# Mutating a minibinder against ribosomal protein uS15

The target is the small ribosomal subunit protein uS15 from Streptococcus.

Target sequence: MAISKEKKNEIMAQYARHEGDTGSVEVQVAVLTWEINHLNDHIKQHKKDHATYRGLMKKIGRRRNLLAYLRRTDVNRYRELIHSLGLRR

Starting binder sequence: PTAKELFLKLQNSDGEEFLEVLDALLKKDISEDEFYEAISQIDFRKMSAEQSDGVLRVYREVMRRKRARQ

Predicted complex (target, then binder):
């Protein structure tokens, strides 16, 4: 299930780096993290929904790429983000 | 060991043990269906970024093998 507009706005408000920030790495990773967790809950209840498993793997891959980029370009932002999201190590 | 058992070990390991378990998963001939069954019991909230990357790497290998058989 796709993230609602209301939930996405809440995440943007929490993770935006400045007023009007809708697309920074932090916002994108935070949205992906919510979606990954939501899909993870979905597959626990719908274990035969193979399309959802594929979507989950795609989102994990996208988040990984964004985090690798942030770590490479601004390690302090990376550390702060993974701490706030609980994504350690 | 089963794919499910190895993924549980991957989720609960770090350092050398993590790398050993990941290597075992990458070498194991896991079908797409076995992969989905194994990860249906994984809680990604509790996984580190490295552990999640390990799962993704195994998934990519599973899909590479599937495509090679076409």
């Amino acid at each position: 299930m796709a993230i609602s507009k209301e939930k996405k706005n809440e995440i943007m408000a929490q993770y935006a780096r400045h007023e009007g920030d809708t697309g920074s790495v932090e916002v994108q990773v935070a949205v992906l993290t919510w979606e990954i967790n939501h899909l993870n809950d979905h597959i626990k209840q719908h274990k035969k929904d193979h399309a959802t498993y594929r979507g989950l793997m795609k989102k994990i891959g996208r988040r990984r790429n964004l985090l690798a980029y942030l770590r490479r370009t601004d390690v302090n932002r990376y550390r702060e983000l993974i701490h706030s999201l609980g994504l350690r190590r | 060991p089963t794919a499910k058992e190895l993924f549980l070990k991957l989720q609960n390991s770090d350092g050398e043990e993590f790398l050993e378990v990941l290597d075992a998963l990458l070498k194991k001939d896991i079908s797409e269906d076995e992969f989905y069954e194994a990860i249906s019991q994984i809680d990604f909230r509790k996984m580190s970024a490295e552990q999640s990357d390990g799962v993704l790497r195994v998934y990519r290998e599973v899909m590479r093998r599937k495509r090679a058989r076409q």

Every structure and effect here is computed rather than measured, resting on how a prediction model rates the interface.

1. The first step makes the binder mutations D14->Y, S40->Q and S48->Y. D14 has no steady partner, S40 lies against target K47 and Y53, and S48 against target R88. Predicted affinity falls sharply, so the starting binder remains the best design so far. The variant cannot be placed reliably on the target, leaving no contacts to explain the loss.

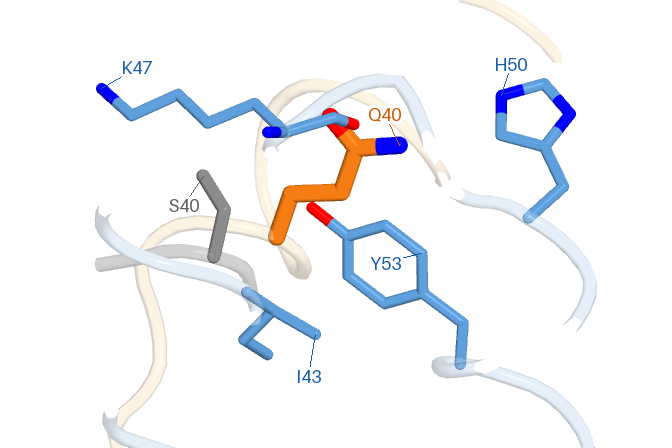
S40->Q, laid onto the earlier pose near target I43, K47, H50 and Y53, with the old side chain gray, the new one orange and target residues blue. Throughout, dashed lines are the polar contacts of just the one model drawn; the discussion ignores those that don't recur across predictions.

2. E32->H, A49->S and Y59->L come together. E32 forms a salt bridge with target R54, A49 shares a backbone hydrogen bond with target R88, and Y59 rests on target M57. Predicted affinity falls, and the set is dropped. S49 now meets target R64, while H32 only grazes target H50 and L59 target R54. Losing the charge pair or the ring against methionine could each be costly.

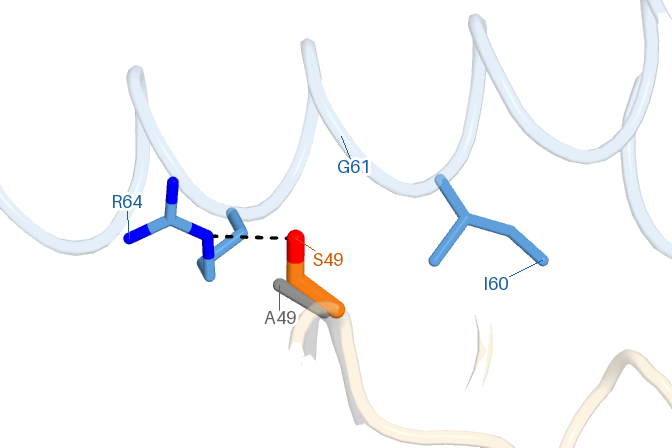
A49->S near target I60, G61 and R64, with the old binder laid onto the new pose.

3. R60->Y replaces a helix 4 arginine that sits near the like charge of target R64. Predicted affinity is essentially unchanged, and R60 stays. The tyrosine only brushes target G61, which suggests that the repulsion is mild and the ring adds little.

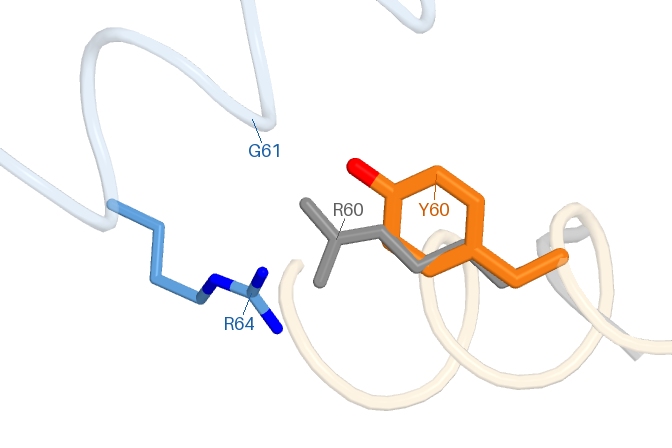
R60->Y beside target G61 and R64.

4. Helix 4 takes S52->Y, L56->Q and Y59->W. Beforehand, S52 lightly touches target I60 and R63, L56 lies on target G61, and Y59 on target M57. The result is a fall in predicted affinity, and none is kept. Y52 reaches target I36 and I60, Q56 target I60 and G61, and W59 target R54 and M57. However, binder I42 loses its backbone hydrogen bond to target N40, so the added bulk may disturb the fit nearby.

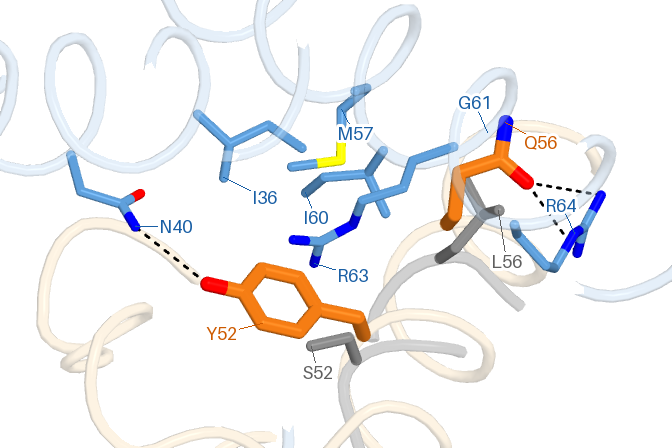
L56->Q and S52->Y among target I36, M57, I60, G61 and R63.

5. I42->L alters the loop between helices 3 and 4, where I42 bonds through its backbone to target N40. Predicted affinity rises, making this the best design so far. L42 keeps that bond, and binder Q51 gains a hydrogen bond to target R88. Leucine branches farther from the backbone than isoleucine and may let the loop settle better, an indirect effect.

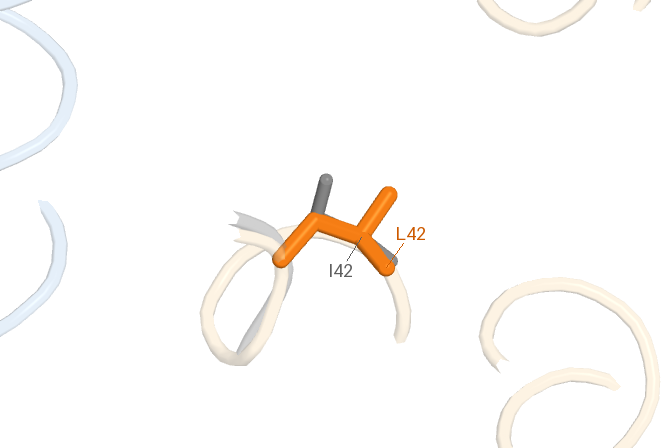
I42->L, with no target residue close enough to be drawn.

6. The next step combines R45->I, K46->W and Q51->Y. In the loop, R45 lies on target N37 and pairs with target D41, while the K46 backbone and Q51 of helix 4 both hydrogen-bond to target R88. Predicted affinity falls, and all three are discarded. I45 and Y51 have no steady partners, and W46 merely skims target R63 and L87. The likely cost is giving up polar bonds with little packing in return.

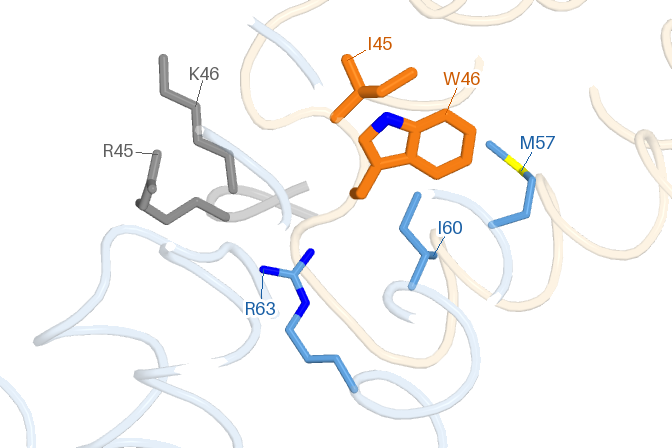
R45->I and K46->W with target M57, I60 and R63, the old binder laid onto the new pose.

7. F44->Y adds a hydroxyl to a loop residue that nestles among target I36, N40, L56 and I60 and bonds to N40 through its backbone. Predicted affinity rises, and Y44 joins L42 in the best design so far. The ring keeps the same partners, while binder L56 gains target I60 and the backbone bond of binder A49 moves from target R88 to L87. These adjustments may account for the gain, since the hydroxyl shows no bond of its own.

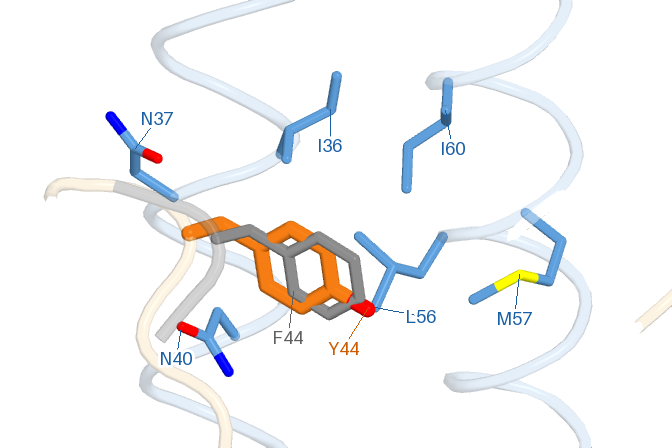
F44->Y among target I36, N40, L56 and I60.

8. V55->W enlarges a helix 4 residue that rests on target M57. With it, predicted affinity falls, so valine stays. W55 finds no steady contact and the binder shifts, losing the backbone bonds from L42 and Y44 to target N40 and the R45 salt bridge to target D41. Tryptophan is probably too large for this space.

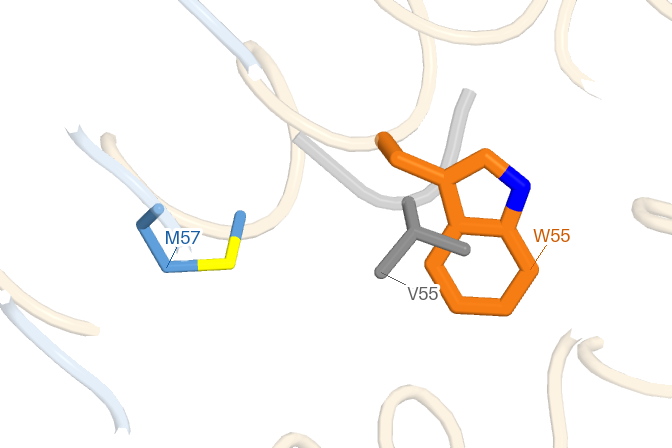
V55->W beside target M57.

9. D14->S, Y44->F and R57->D are made at once. Neither D14, in a loop, nor R57, in helix 4, steadily touches the target, while Y44 sits among target I36, N40, L56 and I60. Predicted affinity rises, and all three are carried forward with L42. S14 still has no partner, F44 keeps the ring's contacts, and D57 forms a salt bridge with target R64. The charge reversal is the most plausible source of the gain, especially as tyrosine outranks phenylalanine in step 7, but it is not tested alone.

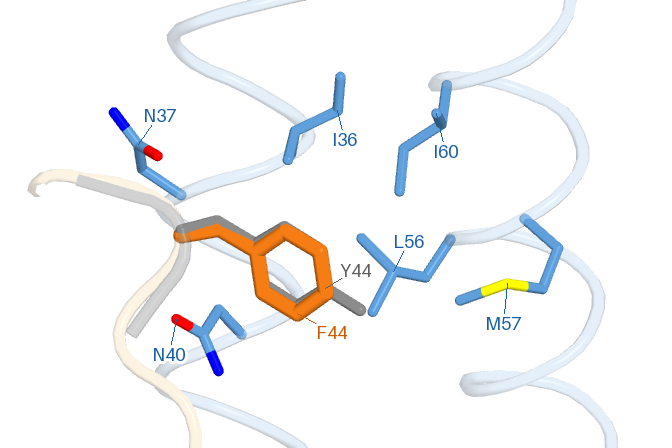
Y44->F surrounded by target I36, N40, L56 and I60.

10. D33->S shortens a helix 3 residue that only grazes target H50. Predicted affinity holds about level, and D33 is retained. Serine makes no steady contact, so this position seems to contribute little.

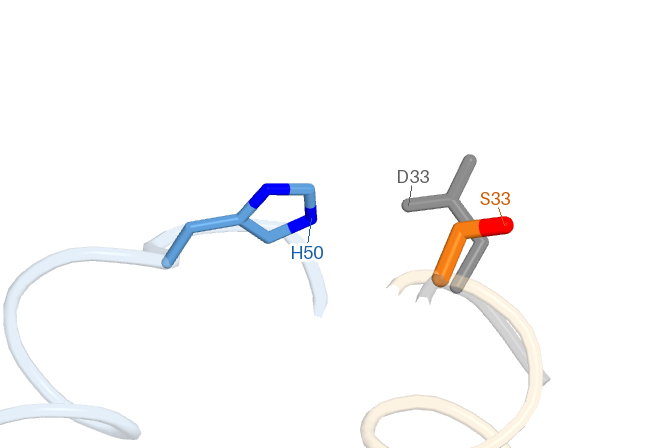
D33->S near target H50.

11. This step introduces S40->W, S52->W and Y59->F. S40 lies against target K47 and Y53, S52 hydrogen-bonds to target R63, and Y59 covers target M57. Predicted affinity falls steeply, and the set is dropped. W40 contacts target I43, K44 and K47, W52 trades its hydrogen bond for packing on target I60, and F59 stays on target M57. Binder L42 and F44 both lose their backbone bonds to target N40, suggesting that the large rings displace the loop.

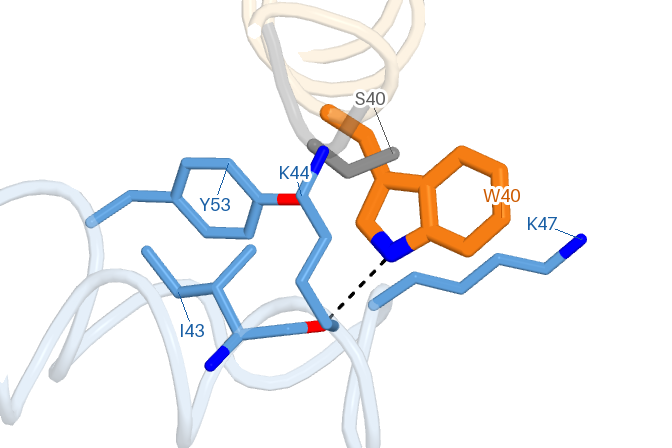
S40->W with target I43, K44, K47 and Y53.

12. S52->D puts a negative charge in place of the serine that hydrogen-bonds to target R63. A large fall in predicted affinity follows, and serine stays. D52 does form a salt bridge with target R63, but it also presses on target I60, and binder F44 loses target I36. Holding a carboxylate against a hydrophobic side chain may cost more than the charge pair returns.

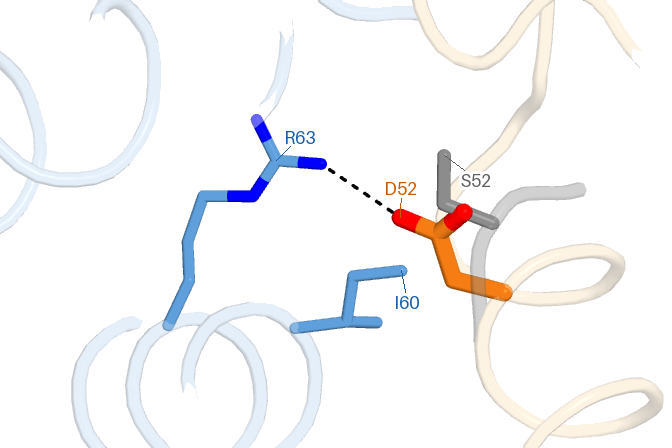
S52->D beside target I60 and R63.

13. M47->V changes a loop residue in faint contact with target G86 and L87. Predicted affinity falls markedly, so methionine is kept. V47 still brushes target L87, but binder F44 loses target L56 and binder R45 loses its backbone bond to target N37. Methionine may support the loop's shape in a way that short, branched valine cannot.

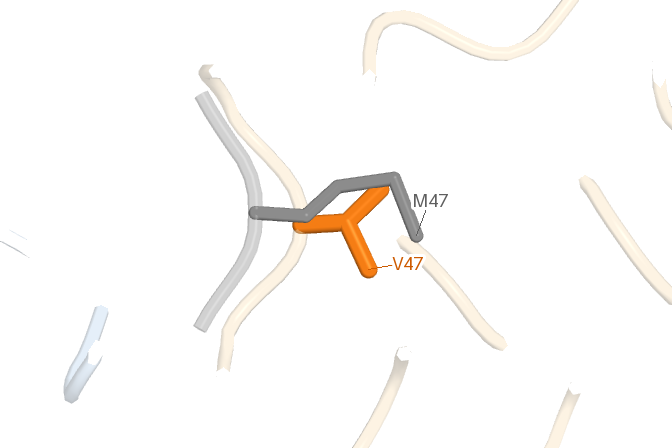
M47->V, with no target residue near enough to appear.

14. Y59->M replaces the helix 4 ring lying on target M57 with a flexible chain. Here predicted affinity falls a long way, and tyrosine stays. M59 still touches target M57, but binder F35 no longer does. The ring probably helps organize the packing of both helices around that methionine.

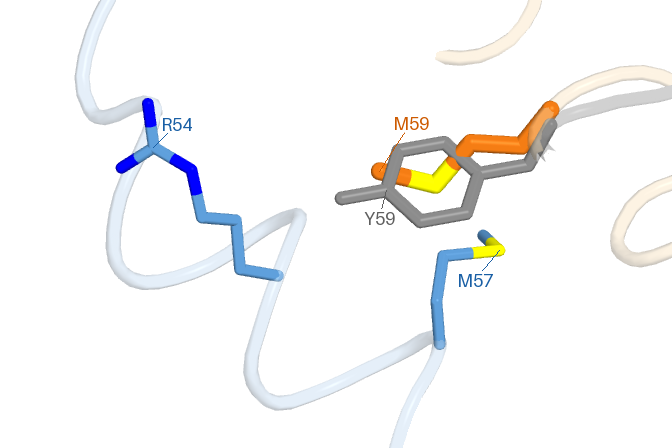
Y59->M next to target R54 and M57.

15. L56->F enlarges the helix 4 leucine that sits on target M57 and I60. Predicted affinity falls, and the mutation is set aside. F56 keeps both partners and adds target G61, but binder D53 loses its salt bridge to target R64. The larger side chain may nudge that pair apart.

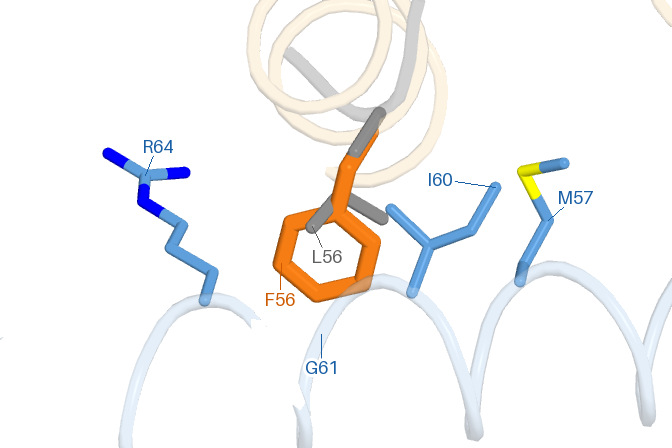
L56->F among target M57, I60, G61 and R64.

16. Y36->F removes the hydroxyl from a helix 3 residue that lies against target H50 and Y53 and has a backbone hydrogen bond to Y53. Predicted affinity falls sharply, and tyrosine is retained. F36 keeps all these contacts, so they do not explain the loss. Binder K66 moves near the like charge of target R54, which may contribute.

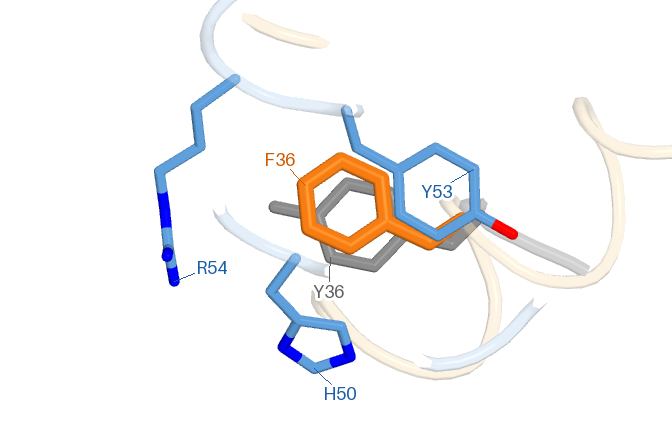
Y36->F with target H50, Y53 and R54.

The best design overall is that of step 9. It carries D14->S, I42->L and R57->D, has a confidently modelled interface, and ranks far above the start in predicted affinity.

Final binder sequence: PTAKELFLKLQNSSGEEFLEVLDALLKKDISEDEFYEAISQLDFRKMSAEQSDGVLDVYREVMRRKRARQ

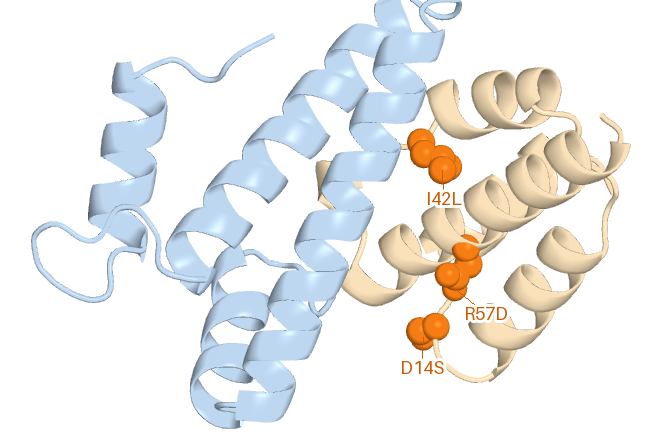
The final complex, with the target pale blue, the binder pale orange and side chains that differ from the start as orange spheres.

The predictions favor a closely fitted hydrophobic center. Binder position 44 suits an aromatic ring, phenylalanine or tyrosine, against target I36, L56 and I60. Binder F35, V55, L56 and Y59 surround target M57, while binder Y36, I39 and S40 cover target Y53. Tyrosine is preferred at 36 and 59. In the binder loop, leucine at 42 and methionine at 47 are favored, along with backbone hydrogen bonds to target N40.

Around this center, the predictions favor complementary charges: binder E32 with target R54, binder R45 with target D41, and binder D53 and D57 with target R64. Position 52 does best as a small, neutral serine facing target R63. They disfavor aspartate there, larger rings at 55 and 56, and, on the evidence of combined mutations only, bulk at 40 and 52 or loss of the polar contacts at 45 and 51. Added contacts do not raise predicted affinity in any variant where the loop gives up a backbone bond to target N40.